Nanobody variants against an antibiotic biosynthesis monooxygenase

The target is an antibiotic biosynthesis monooxygenase from Alphaproteobacteria.

Target sequence: MTGITDHPGVVLVNPFTIFDGKEDAFLALWDQTEPLFREHPGYGRARLLRAIPGQVANQKAPFTHVNIAEWRSAADYEEALRHPDLRKIGGQYLKISTFNPALYEVIRDIAADRD

Starting nanobody, numbered sequentially: QVQLQESGGGLVQAGGSLRLSCAASGSTSSLNRMGWYRQAPGKQRELVAVISIIFTYYADSVKGRFTISRDNAKNTVYLQMDSLRPEDTAVYYCNAQNNSPPFKEYWGQGTQVTVSS

Folding the sequences together gives this model.
Amino acid sequence: MTGITDHPGVVLVNPFTIFDGKEDAFLALWDQTEPLFREHPGYGRARLLRAIPGQVANQKAPFTHVNIAEWRSAADYEEALRHPDLRKIGGQYLKISTFNPALYEVIRDIAADRD
Amino acid sequence: QVQLQESGGGLVQAGGSLRLSCAASGSTSSLNRMGWYRQAPGKQRELVAVISIIFTYYADSVKGRFTISRDNAKNTVYLQMDSLRPEDTAVYYCNAQNNSPPFKEYWGQGTQVTVSS
Repeated sequence: MTGITDHPGVVLVNPFTIFDGKEDAFLALWDQTEPLFREHPGYGRARLLRAIPGQVANQKAPFTHVNIAEWRSAADYEEALRHPDLRKIGGQYLKISTFNPALYEVIRDIAADRD
Repeated sequence: QVQLQESGGGLVQAGGSLRLSCAASGSTSSLNRMGWYRQAPGKQRELVAVISIIFTYYADSVKGRFTISRDNAKNTVYLQMDSLRPEDTAVYYCNAQNNSPPFKEYWGQGTQVTVSS
């Protein structure tokens, strides 16, 4: 892709702290729940990030994982949260992690120049 | 800072009910997770139920008997405990976590629940 792409209306940023020994359970749960969000037409790209070991320059990652997901609007995200299957299984995140989701708007959208 | 105040514990016969309350005060606008843990004598503290803005969770041992709910206007979380059993006897602790730095976890002092057979 070489052009400027449209940016989402909002971006969900959801940092997680996974409890000791629970990463495999977390990834399995994420793999079950992400497709439920993806069913919503307002869902865009998502990236699940893991903190790298050996942060640079004495920086510390305060979270073990971060989910970043693009949404067309805050209302679409709220509607997706009401998915009945998500309501059945999403509570399991509370057993294995803490998390702090919030929505952000894109106020700068810069791409690298490429040949 | 956040302070948590539990109430509603006591002595009850097996099969009975209690309702625990936990009122949060202080800088409560950022609390996104509140819940209940319990600790029986000689055992580790265990998660009973937790509620966030979007999800709830119950330990298998209480599912179907206990109900967690939250009144955001009062900054209060409740644990309705029905069909109580002697093995529910424990100190019940309120717990809360905020969603803004410094990402702190808060604990109440605990309230005793004793279920007699």

All structures and binding outcomes here are predictions from modeled complexes, not measurements.

Variant 1, N32R in binder CDR1: a large predicted regression from the starting design, which serves as the reference. N32 hydrogen-bonds to target N100 and the backbone of target F99. Arginine may be too long to reproduce those bonds here, but the variant has no reliable pose to confirm this.

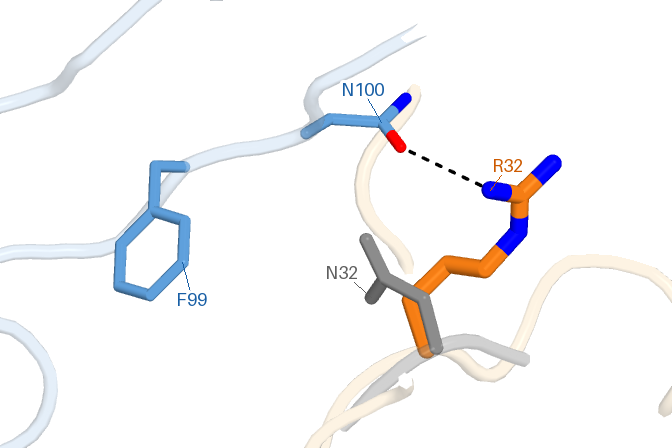
N32R near target F99 and N100, with the old side chain gray, the new one orange and target residues blue. Dashes in these pictures mark polar contacts in a single prediction; the text follows the consensus of the predictions, so the two can differ.

Following Y57N in CDR2, the modeled complex shows impaired binding. Binder Y57 lies against G91, L94 and K95 on a target helix. The smaller asparagine probably covers less of that surface, though its placement is uncertain.

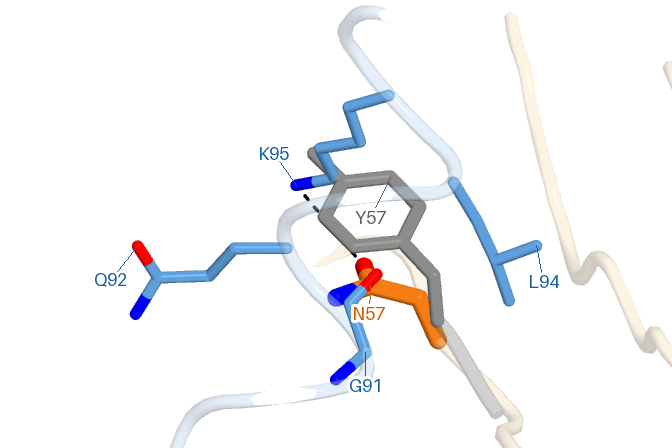
Y57N beside target G91, Q92, L94 and K95.

Predicted binding under R33G/S52T/F55Y/F103I is severely impaired. In the reference, binder R33 hydrogen-bonds to the target backbone at L94 and S97, and binder F55 sits among target L86, G90, G91, L94 and F99. Glycine cannot make those side-chain bonds, and tyrosine brings a hydroxyl to a largely nonpolar patch. Either could contribute, but no dependable pose emerges.

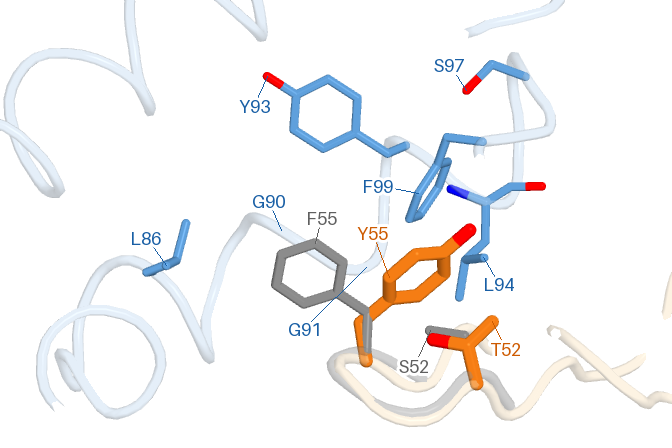
F55Y and S52T, overlaid on the reference pose, near target L86, L94 and F99.

One would expect R33Q/S52G/Y57Q/N99D to bind far more weakly than the reference. The binder gives up the Y57 ring, shortens residue 33 and places a negative charge at 99, which touches target N100 in the reference. The new contacts are unresolved, and the effects cannot be separated.

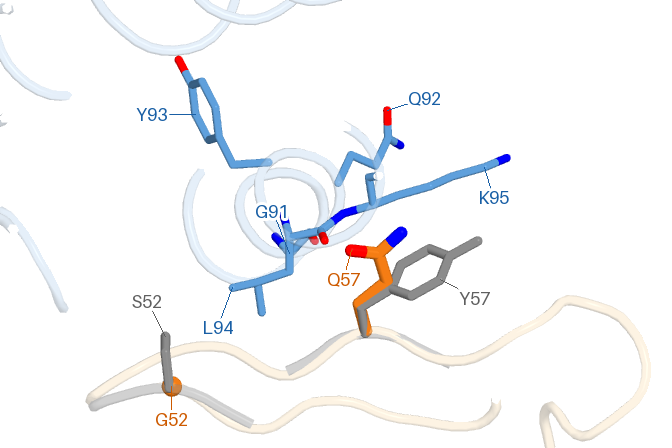
Y57Q and S52G, overlaid on the reference pose, along target G91 to K95.

What R33M does, in the prediction, is sharply reduce binding. Methionine might still rest on target T98, but its side chain cannot donate hydrogen bonds to the backbone of target L94 and S97. Although the pose is uncertain, this suggests that position 33 needs a donor.

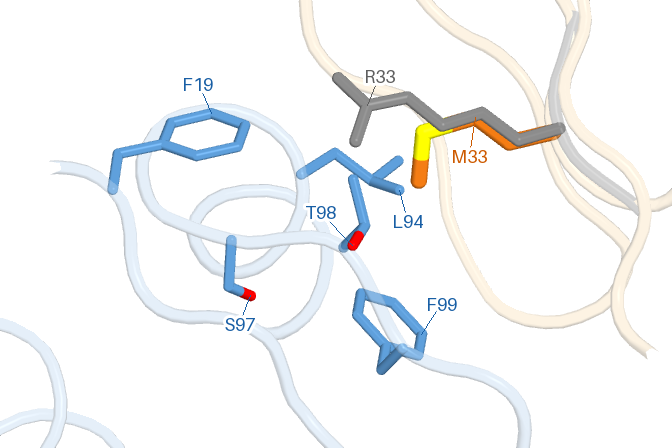
R33M, overlaid on the reference pose, near target L94, S97 and T98.

Variant 6, I54M/F55M/Y57Q/F103G: a large predicted regression. Binder I54 normally touches target L81, and binder F103 meets target F63 and N100. Removing the rings at 55, 57 and 103 together plausibly costs packing in both CDR2 and CDR3, and the binder finds no convincing placement.

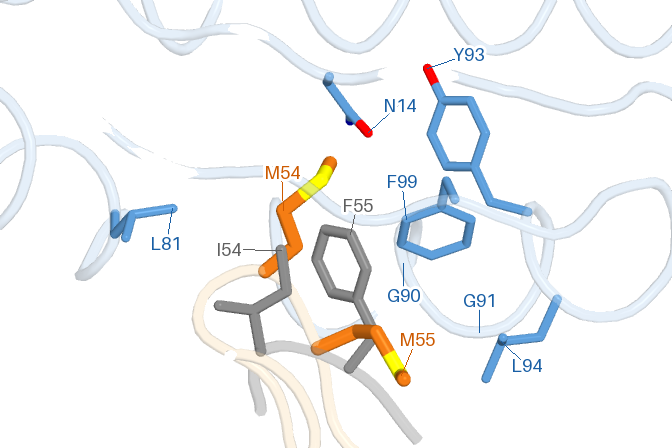
F55M and I54M near target L81, G90, L94 and F99.

Following N32W/V50T/F103Y, the modeled complex shows greatly impaired binding. A bulky ring replaces the hydrogen-bonding amide of binder N32, while threonine adds polarity where binder V50 meets target L94. Both are possible costs, with no trustworthy structure to distinguish them.

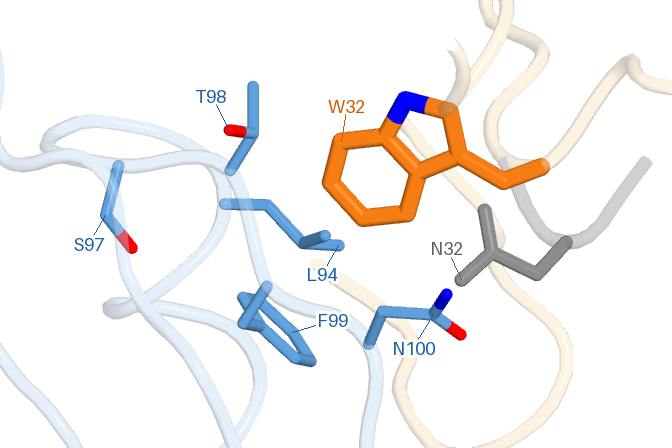
N32W near target T98, F99 and N100.

Computed binding under R33K/V50I/F55L is much weaker. Each mutation is conservative, yet all three original residues contact target L94. The fit around that leucine may depend on exact shape and hydrogen-bond geometry, though the variant's arrangement is unresolved.

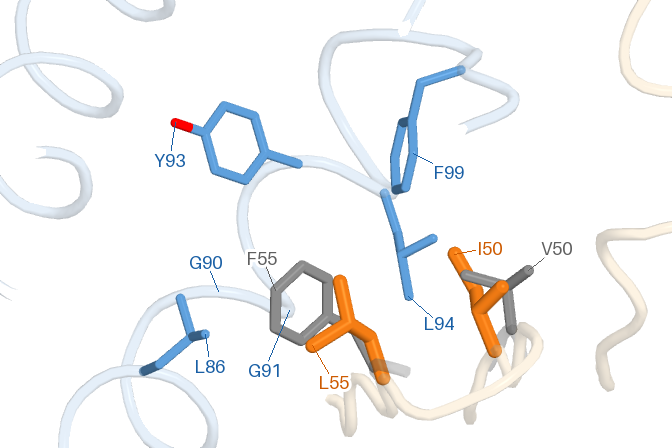
F55L and V50I near target L86, L94 and F99.

The N32Y/S52R/F55H/Y57I variant is expected to bind far more weakly. Binder S52 only grazes target L94, so arginine may crowd that spot, while histidine makes position 55 more polar against the target's nonpolar patch. Without a settled pose, these remain guesses.

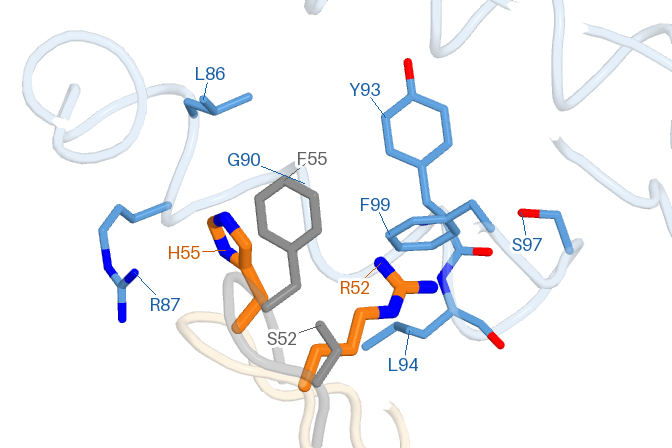
F55H and S52R, overlaid on the reference pose, near target L86, R87, L94 and F99.

What S52V/F55I/Y57N does is greatly reduce predicted binding. Both CDR2 rings that lie against target G91 and L94 disappear, probably stripping packing from the helix, and no clear pose results. The starting design remains the reference.

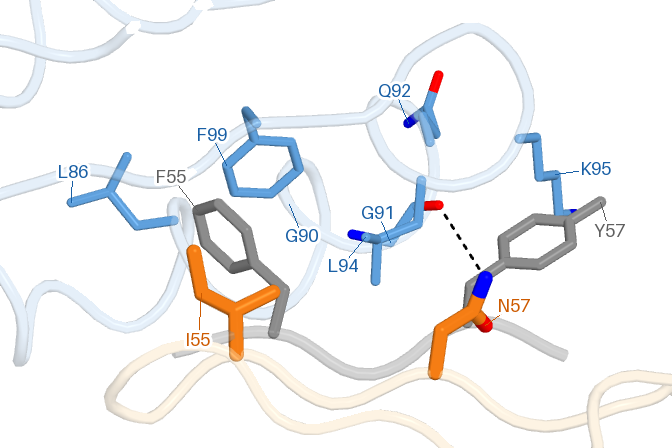
F55I and Y57N near target G91, L94, K95 and F99.

Variant 11, N32R/R33Q/P101R: a large predicted improvement. Binder P101 has no stable target contact, whereas R101 in CDR3 hydrogen-bonds to the backbone of target A61, pairs its own backbone with target P62, and rests against P62 and T64. Binder Q33 keeps the bonds to the target's L94 and S97 backbone, consistent with the need for a donor. Binder R32 trades the old hydrogen bonds for packing against target N100.

Elsewhere, binder S52, I53 and F55 gain contacts with target F99, P101 and Y93, respectively, while binder N99 leaves target N100 and binder F103 leaves target F63. Since N32R fares badly alone and R33Q appears in an earlier losing combination, the new CDR3 anchor is a plausible explanation, but no variant isolates it. All three mutations enter the new reference.

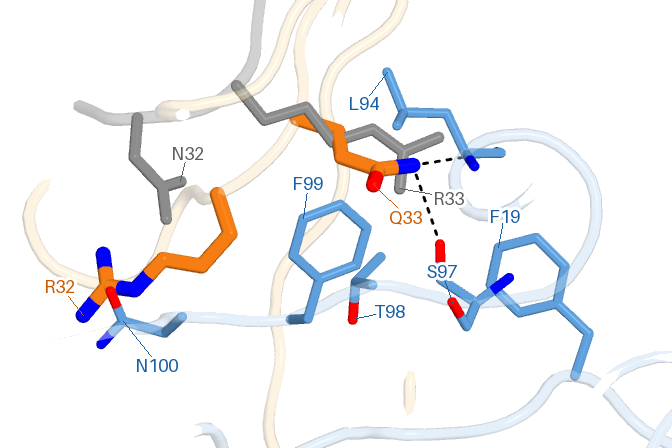
R33Q and N32R near target L94, S97, T98 and N100.

Following S52N, the modeled complex shows improved binding. Binder S52 touches target F99, and N52 reaches target L94 as well. The slightly larger side chain may fill the space between them better, even as binder F55 loses contact with target Y93. S52N is carried forward.

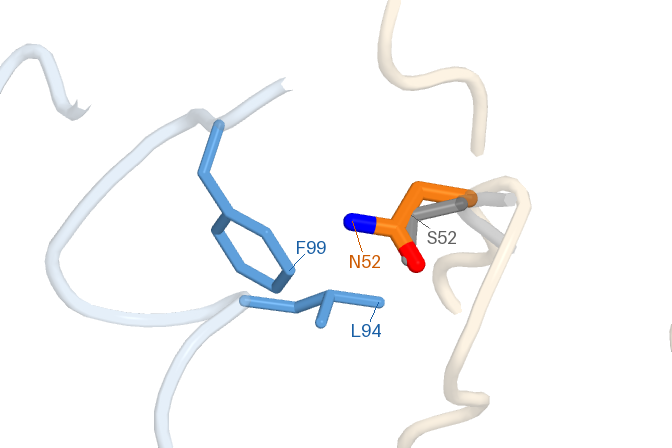
S52N beside target L94 and F99.

Predicted binding under Y57D is roughly preserved. Aspartate keeps the contacts with target G91 and K95 and adds a salt bridge to K95, while binder I53 loses target P101. Charge pairing may offset the loss of the ring, an option that neutral asparagine lacks in the earlier background. The reference keeps Y57.

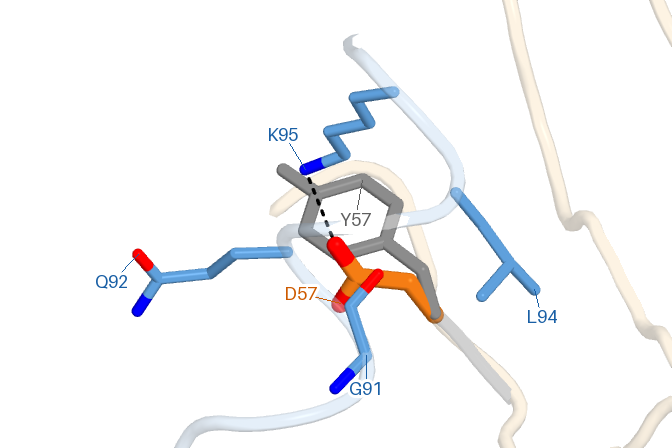
Y57D beside target G91, Q92, L94 and K95.

One would expect I54L/Y57D/Q97K/F103L to bind more tightly than the reference. Binder L54 retains contact with target L81 and P101 and its backbone bond to target R87, but loses target F99. Binder D57 again pairs with target K95. Binder K97 adds target F19 to its T98 contact, and binder L103 adds target T98 to its F19 contact.

Hydrogen bonds shift too. The binder's Y58 backbone engages target K95, and binder N99 now bonds to target T17 through its side chain instead of its backbone. Binder Q33 loses its bond to target S97, and binder S100 no longer touches target F63. With Y57D about neutral alone, the gain likely involves the other mutations or their combination. All four join the reference.

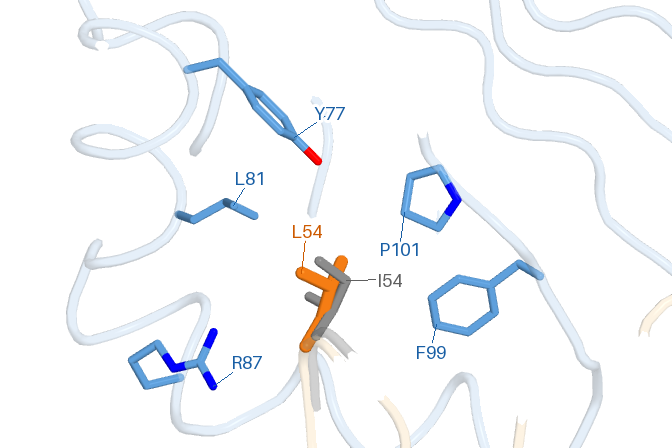
I54L among target Y77, L81, R87, F99 and P101.

What Q33W/D57H/Y58Q/L103S does is sharply reduce predicted binding. Tryptophan may not fit where binder Q33 bonds to the target's L94 backbone, histidine removes the negative charge facing target K95, and serine offers little to target F19 and T98. The pose is too uncertain to show which matters, and the reference stands.

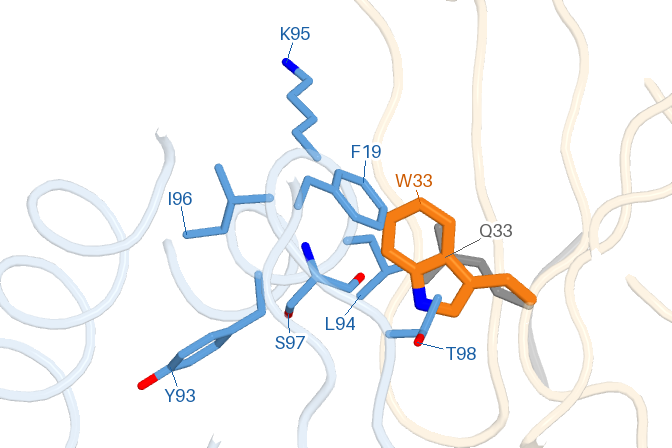
Q33W, overlaid on the reference pose, near target F19, L94, S97 and T98.

Variant 16, N52S/R101P/L103V: a large predicted regression. Binder P101 still touches target P62 but loses the backbone bond to it and the packing against target F63 and T64. Binder S52 keeps both of N52's partners, and binder V103 adds target T17. Despite some gains elsewhere, binder Q33 loses target T98, and target K95 loses its packing with binder D57 and its bond to binder Y58. Loss of the R101 anchor would fit variant 11, though it is again not isolated.

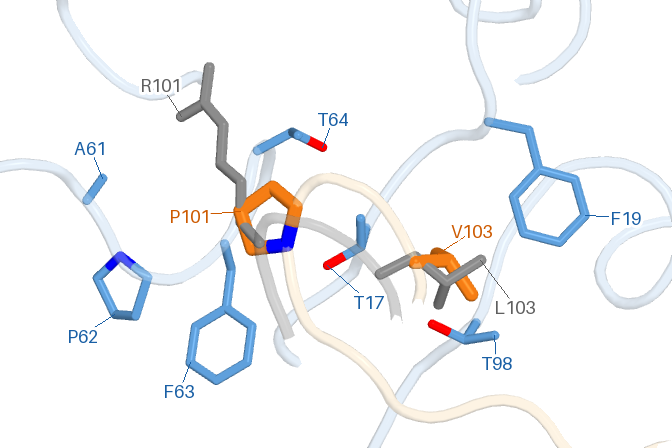
R101P and L103V near target T17, F19, P62, F63 and T64.

The best design overall is variant 14, predicted to bind far better than the start. It carries N32R/R33Q/S52N/I54L/Y57D/Q97K/P101R/F103L, and its interface is modeled with confidence.

Final sequence: QVQLQESGGGLVQAGGSLRLSCAASGSTSSLRQMGWYRQAPGKQRELVAVINILFTDYADSVKGRFTISRDNAKNTVYLQMDSLRPEDTAVYYCNAKNNSRPLKEYWGQGTQVTVSS

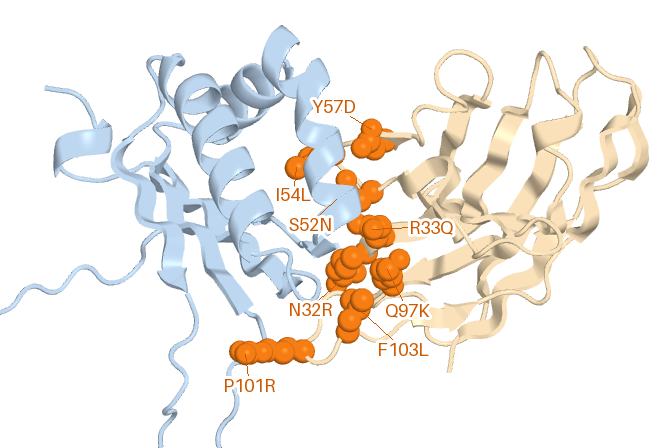
The final complex, with the target pale blue, the binder pale orange and side chains that differ from the start as orange spheres.

The predictions favor a binder that covers the target's nonpolar patch around L94 and F99 while anchoring CDR3 at target P62 to T64. In CDR2, that means phenylalanine at 55, aliphatic residues at 50 and 54, asparagine over serine at 52, and tyrosine or aspartate at 57, facing target K95. In CDR1, position 33 appears to need a donor, arginine or glutamine, that reaches the target's L94 backbone. In CDR3, the favored combination has arginine at 101, asparagine at 99 bonding to target T17, and lysine at 97 with leucine at 103 over target F19 and T98.

The predictions disfavor methionine at 33, asparagine at 57 and arginine at 32 on its own. With less certainty, because these changes occur only in combinations, they also argue against large aromatics at 32 or 33, replacing F55, and proline at binder position 101.